# Mutations in a minibinder against SecB

The binder covers a surface of the protein-export protein SecB from Mesorhizobium japonicum that comprises a strand, the loop that follows it and neighbouring helices bearing several hydrophobic side chains. The 71-residue minibinder meets this surface with a helix, three strands and adjoining loops. All structures and binding changes described here are computational predictions, not experimental observations.

Target sequence: MASNDDAPVGAANGNGNTGAQPSLNVLAQYVKDLSFESPGAPNSLRGRDKAPGIAINVNVNANPLSDKQFDVNLTLNAKASFDQEVLFNVELVYGGVFAISGFPQEHMLPILFIECPRLLFPFARQIIAEATRNGGFPPLMLDPIDFAQMFQQKIAEDQAASKVKVS

Starting binder sequence: SPNPFVEFLFRSKRAFNEGKAKRASMPLPIGGRMYRITVEWQRLPGADPDDPNGVSFNPKPKPLTPEQARQ

Modelled complex:
Amino acid sequence: MASNDDAPVGAANGNGNTGAQPSLNVLAQYVKDLSFESPGAPNSLRGRDKAPGIAINVNVNANPLSDKQFDVNLTLNAKASFDQEVLFNVELVYGGVFAISGFPQEHMLPILFIECPRLLFPFARQIIAEATRNGGFPPLMLDPIDFAQMFQQKIAEDQAASKVKVS
Amino acid sequence: SPNPFVEFLFRSKRAFNEGKAKRASMPLPIGGRMYRITVEWQRLPGADPDDPNGVSFNPKPKPLTPEQARQ
């Protein structure tokens, strides 16, 4: 991952901290919600001269469960359409329970909103591909998501709004 | 030992579950720059309304000016 805003990647490999080295572990993964809708089936499965438009929305939410355990949810929504005809809509809420300890407070948001969803995404991607294949469509394989860029855009929103011109 | 950001999360989660506030803020450095981090809580769809863990948050960071960061 490229460094964003020149933030240093702390060497959080436990060098003298009270025996508690920084650590991030995945304790569990789970599907919280999965829905697939193809309202125009079977007609929507007919071949066409052009590829459908794909609209994708991504969201990440978190919830501390204990001092060191966090629930992180990756929400992926993908909608395929031709103009006004919806071919399918798939939504996945994919969760993970993460053990996170030994990190300074300033690392917690990047861990929760960059590292955790990055670890979840390959599994979520496959679930969506499988759901669309089971729906009778070619599997939808989402392109990689740059969670670091998403996080940086969120924290830079005020700065982007104040920049009137690009130099 | 308690992480101040984690303590903040639990305090704000408690306030949300008690119906007192859905947002809370604290200053937090990220990548060497100070931000005012606002966490906004929501009840998860379909969660048991009495489950204190049927909630989640999103952060809304806002960068601080150097003057604001001194506070």

Each variant is made from, and compared with, the parent, meaning the best design so far.

## 1. N53F

Binder Asn53 lies in a loop, where it touches target Leu65 and hydrogen-bonds through its backbone to target Asn63. With phenylalanine here, computed binding goes down, and the mutation is dropped. The ring still meets Leu65, but the hydrogen bond is lost, perhaps because the bulkier residue shifts the loop.

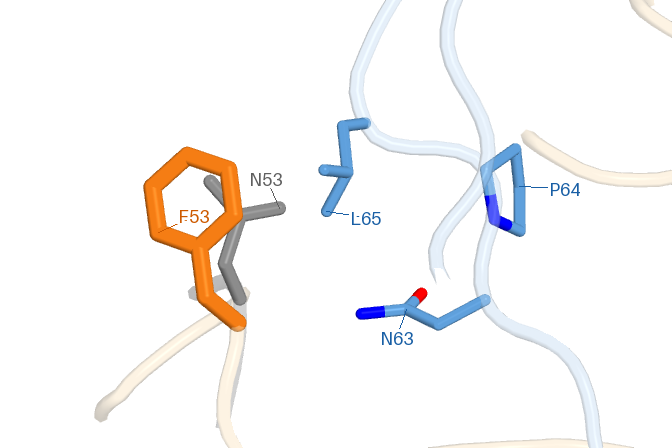
N53F near target Asn63, Pro64 and Leu65, with the old side chain in gray, the new one in orange and target residues in blue. In every panel, a dashed line is a polar contact in that particular model; only those that persist from model to model count as bonds in the text.

## 2. K13L

Lys13, on the binder helix, hydrogen-bonds to target Asn63 and to the backbone of target Pro64. The leucine variant is predicted to bind far worse, so lysine stays. The variant cannot be placed reliably on the target, leaving its contacts unknown. A leucine side chain cannot donate hydrogen bonds, which is a plausible cause.

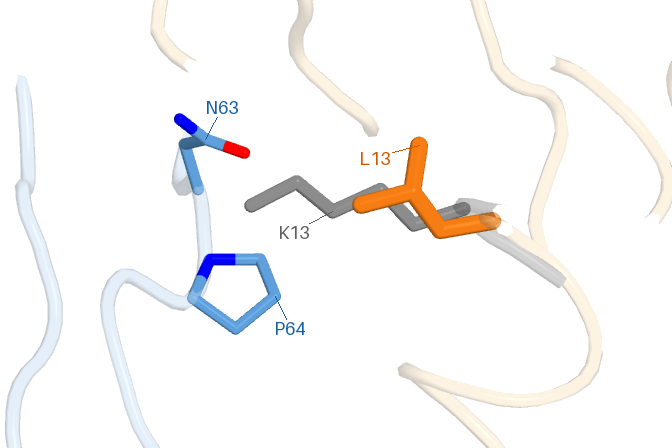
K13L with target Asn63 and Pro64.

## 3. F10L

Phe10 of the binder helix rests on target Pro64, Leu65 and Ser66. Computed binding goes up with leucine, and this variant becomes the parent.

Leu10 keeps Pro64 and Ser66 and exchanges Leu65 for target Asp67. Elsewhere, binder Val6 reaches target Met108 and binder Phe57 reaches target Leu109, while binder Asn58 loses a hydrogen bond to target Asn61. The smaller side chain may let the binder settle closer to the target's hydrophobic helix surface.

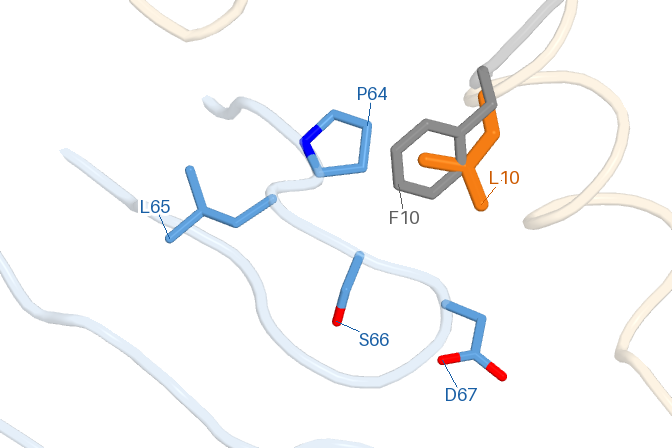
F10L beside target Pro64, Leu65, Ser66 and Asp67.

## 4. Q42E

In the parent, Gln42 on the binder's second strand only grazes target Asn61. Glutamate leaves computed binding essentially unchanged and is not adopted. Its contact with Asn61 is equally marginal, so the added charge probably remains exposed to solvent.

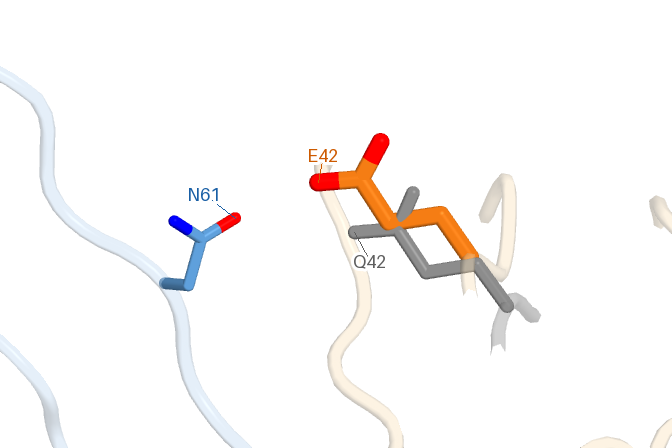
Q42E with target Asn61.

## 5. K13R

Arginine replaces binder Lys13, the hydrogen-bond partner of target Asn63 and the Pro64 backbone. This variant is predicted to bind worse and is set aside.

Arg13 makes both bonds. Binder Phe57 gains contact with target Asn63 and binder Asn58 bonds to target Asn61, but binder Val6 loses target Met108. These contacts do not clearly explain the decline, although the broader guanidinium group may fit the site less well than lysine's amine.

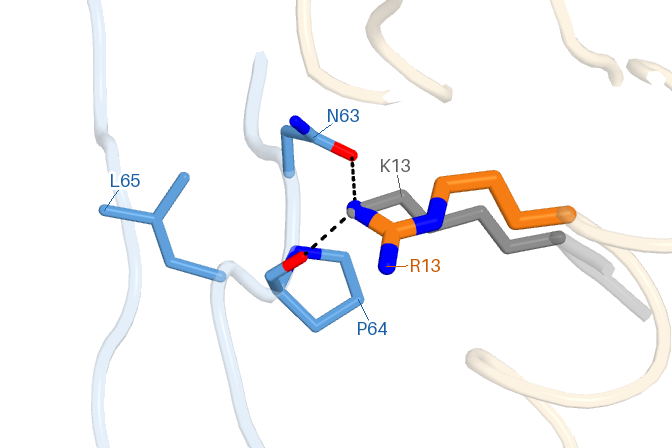
K13R near target Asn63, Pro64 and Leu65.

## 6. N3W

Asn3, in the binder's N-terminal loop, hydrogen-bonds to the backbone of target Phe103 and touches target Gln105. Computed binding goes down with tryptophan, and the parent stands.

Trp3 lacks the hydrogen bond and scarcely reaches Gln105. The backbone of binder Phe5 now bonds to Gln105, and binder Leu28 meets target Glu106, but these gains apparently do not replace a small polar anchor.

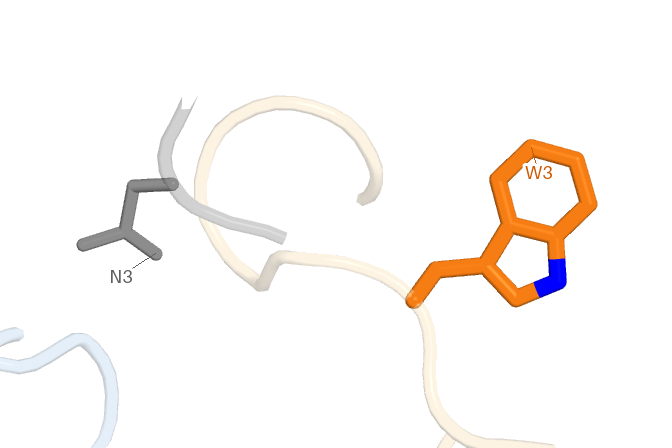
N3W, with the parent binder superimposed on the variant's pose and no target residue near enough to draw.

## 7. P59F

Pro59, on the binder's third strand, contacts target Leu109 and Phe113. The phenylalanine variant is predicted to bind better and becomes the parent, now F10L/P59F.

Phe59 keeps both contacts and extends to target Phe151 and Lys154, also bonding to Lys154 through its backbone. Binder Asn58 gains a hydrogen bond to the backbone of target Val60, while binder Phe57 loses Leu109. The ring probably fills a hydrophobic space between the target helices that proline only partly occupies.

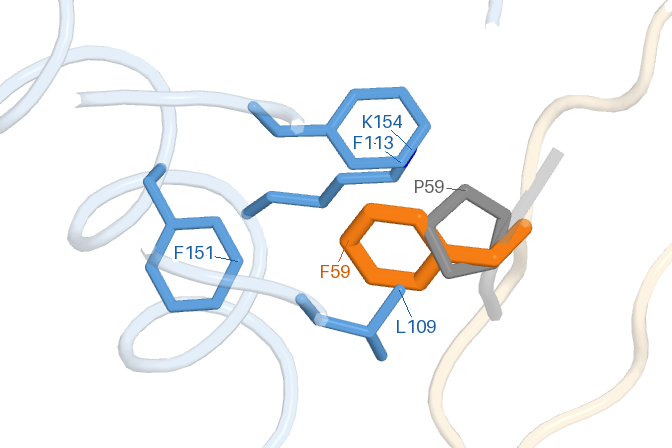
P59F among target Leu109, Phe113, Phe151 and Lys154.

## 8. F5N

Phe5, early in the binder helix, lies against target Gln105, Met108 and Leu109. When it becomes asparagine, computed binding goes down, so phenylalanine is retained.

Asn5 bonds to the Gln105 backbone and still touches Met108, but no longer reaches Leu109. Binder Leu9 takes over the Met108 contact of binder Val6, and binder Asn3 loses its bond to target Phe103. The new polar interaction seems a poor exchange for covering a hydrophobic patch.

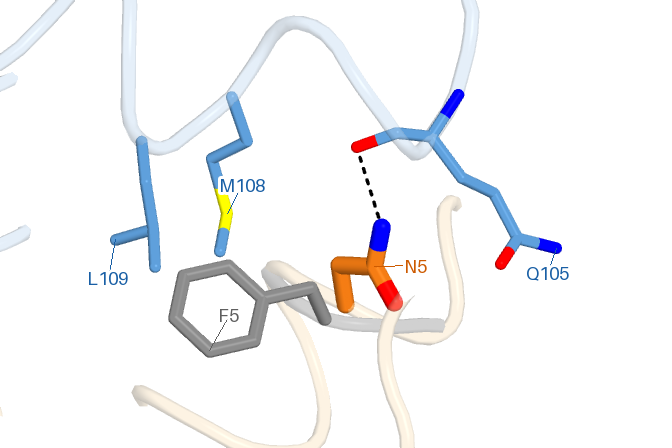
F5N beside target Gln105, Met108 and Leu109.

## 9. L9S

Leu9 of the binder helix touches target Pro64. The serine variant is predicted to bind about as well as the parent and is not carried forward. Ser9 still meets Pro64, now joined by binder Lys13, and binder Asn3 replaces Val6 against target Met108. Leucine's bulk thus appears dispensable here.

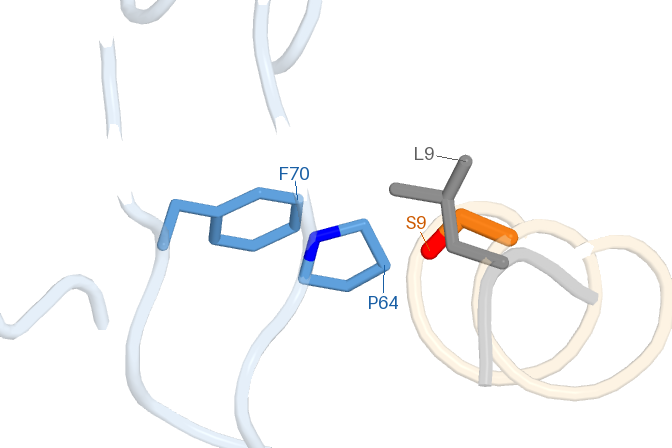
L9S with target Pro64 and Phe70.

## 10. R33Q

Arg33, on the binder's second strand, makes only glancing contact with target Gln159. Computed binding holds level with glutamine, and the parent is kept. Gln33 has no persistent target partner, suggesting that this position is peripheral.

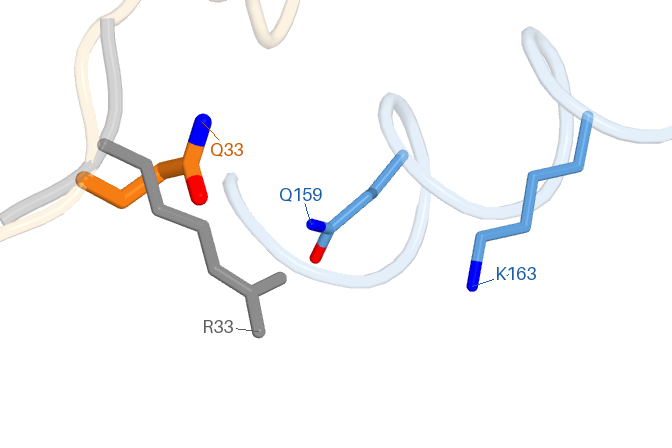
R33Q near target Gln159 and Lys163.

## 11. F57K

Phe57, on the binder's third strand, pairs backbone to backbone with target Ala62 and lies against target Ala62, Pro64 and Phe113. With lysine, computed binding goes down sharply, and the mutation is discarded.

Lys57 has a hydrogen bond to the Ala62 backbone but none of the ring's packing. Binder Asn58 also loses its bonds to target Val60 and Lys154. A charge in this nonpolar site probably unsettles the adjoining stretch of strand.

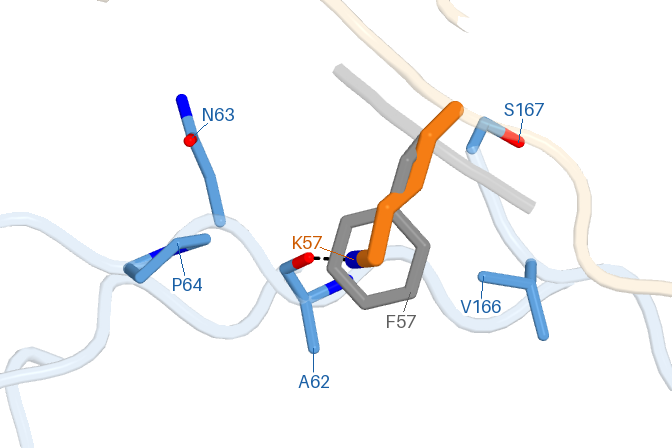
F57K, with the parent binder superimposed on the variant's pose, near target Ala62, Asn63, Pro64, Val166 and Ser167.

## 12. F59R

Binder Phe59 spans target Leu109, Phe113, Phe151 and Lys154. The arginine variant is predicted to bind far worse, and Phe59 stays.

Arg59 reaches only Leu109 and Phe113. Binder residues 58 and 59 both lose their hydrogen bonds to Lys154, and binder Pro61 leaves target Ile155. Burying a positive charge among hydrophobic residues, close to a lysine, is the likely cost.

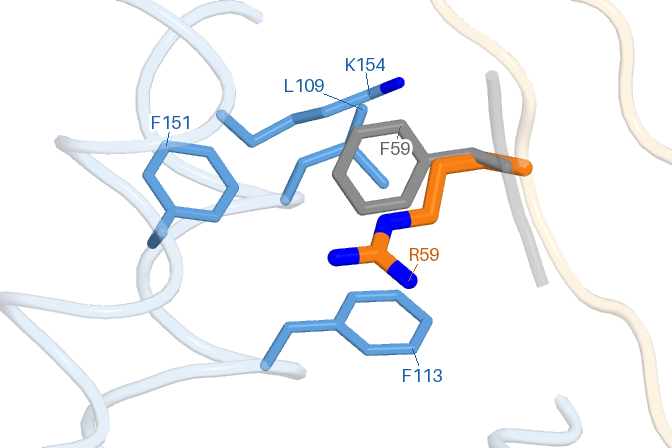
F59R among target Leu109, Phe113, Phe151 and Lys154.

## 13. F57I

Isoleucine replaces binder Phe57, which contacts target Ala62, Pro64 and Phe113. Computed binding goes down, and the parent is unchanged. Ile57 touches only Ala62, without the backbone pairing, and binder Asn58 loses its bond to target Val60. Hydrophobicity alone seems insufficient when the side chain is too short to bridge the site.

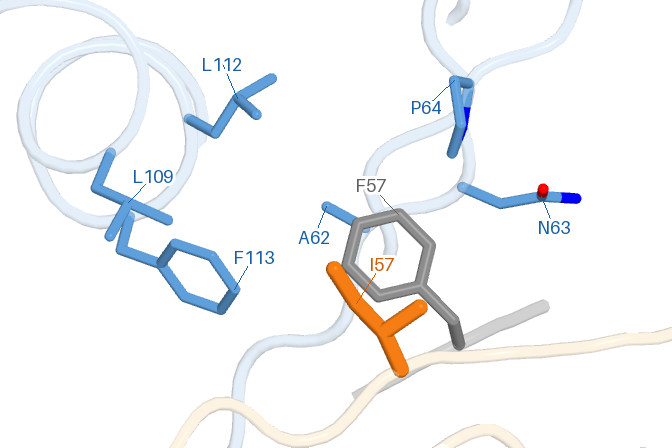
F57I with target Ala62, Asn63, Pro64, Leu109, Leu112 and Phe113.

## 14. F57H

Histidine puts a different ring where binder Phe57 meets target Ala62, Pro64 and Phe113. The variant is predicted to bind far worse and is not kept.

His57 touches Ala62 and bonds to its backbone but misses Pro64 and Phe113, and binder Asn58 no longer bonds to target Val60 or Lys154. Since histidine and lysine both cost more than isoleucine, the site appears to need nonpolar character as well as reach.

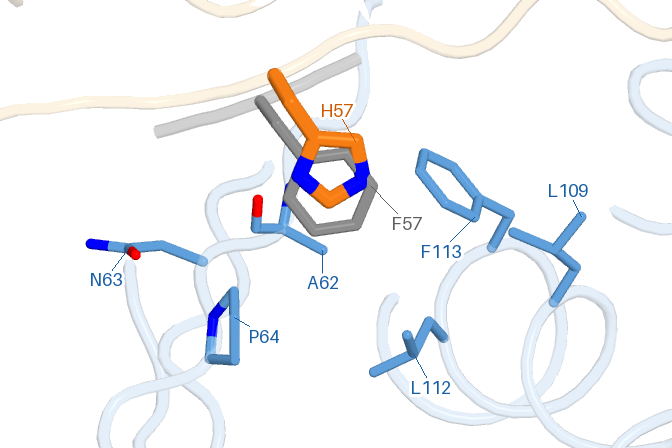
F57H with target Ala62, Asn63, Pro64, Leu109, Leu112 and Phe113.

## 15. W41Y

Trp41, on the binder's second strand, rests on target Pro64. Tyrosine makes little difference to computed binding, so tryptophan remains. Tyr41 preserves the contact, and binder Lys13 also comes to lie against Pro64. Either aromatic ring seems able to cover the proline.

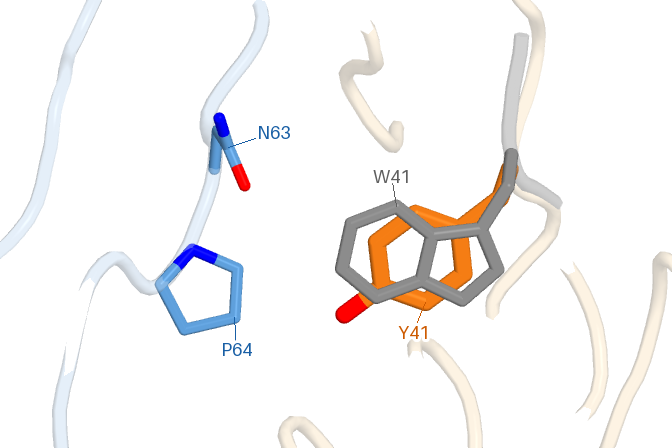
W41Y near target Asn63 and Pro64.

## 16. F59Y

This mutation adds a hydroxyl to binder Phe59, which sits against target Leu109, Phe113, Phe151 and Lys154. Predicted binding stays about the same, and the parent keeps phenylalanine. Tyr59 reproduces these contacts and the backbone bond to Lys154, suggesting that the ring does the work and the hydroxyl is merely tolerated.

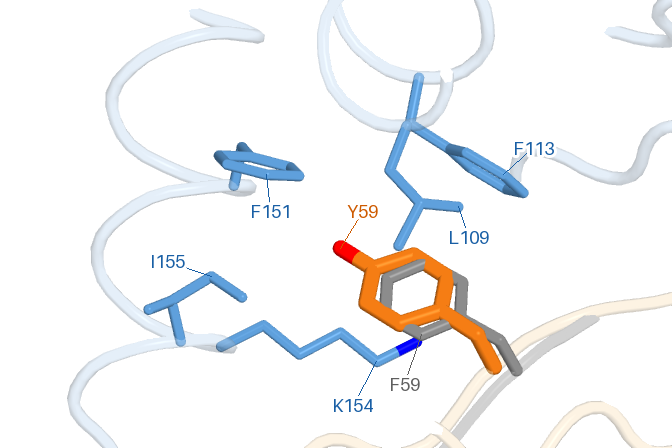
F59Y among target Leu109, Phe113, Phe151, Lys154 and Ile155.

## Final design and target preferences

The best design is F10L/P59F. It is predicted to bind far better than the starting binder, and its interface is modelled with confidence.

Final binder sequence: SPNPFVEFLLRSKRAFNEGKAKRASMPLPIGGRMYRITVEWQRLPGADPDDPNGVSFNFKPKPLTPEQARQ

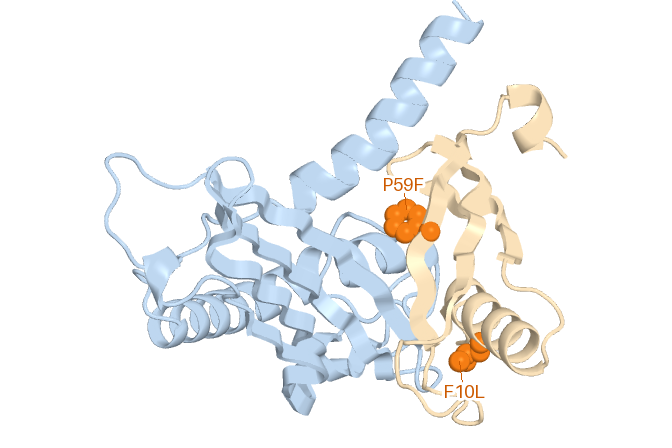
The final complex, with the target in pale blue, the binder in pale orange and side chains that differ from the start as orange spheres.

The predictions favor large aromatic side chains on the binder's third strand: phenylalanine at 57, bridging target Ala62, Pro64 and Phe113, and phenylalanine or tyrosine at 59, reaching from target Leu109 to Phe151 and Lys154. On the binder helix, they favor Phe5 over the target's Met108 and Leu109, and leucine rather than phenylalanine at 10. Around this hydrophobic centre, binder Asn3, Lys13 and Asn53 supply hydrogen bonds and outperform each replacement tried. Binder positions 9, 33, 41 and 42 each tolerate the one alternative tested.

The predictions argue against positive charge at binder position 57 or 59, smaller or more polar residues at 57, asparagine at 5, bulky aromatics at 3 or 53, and replacing Lys13, even with arginine.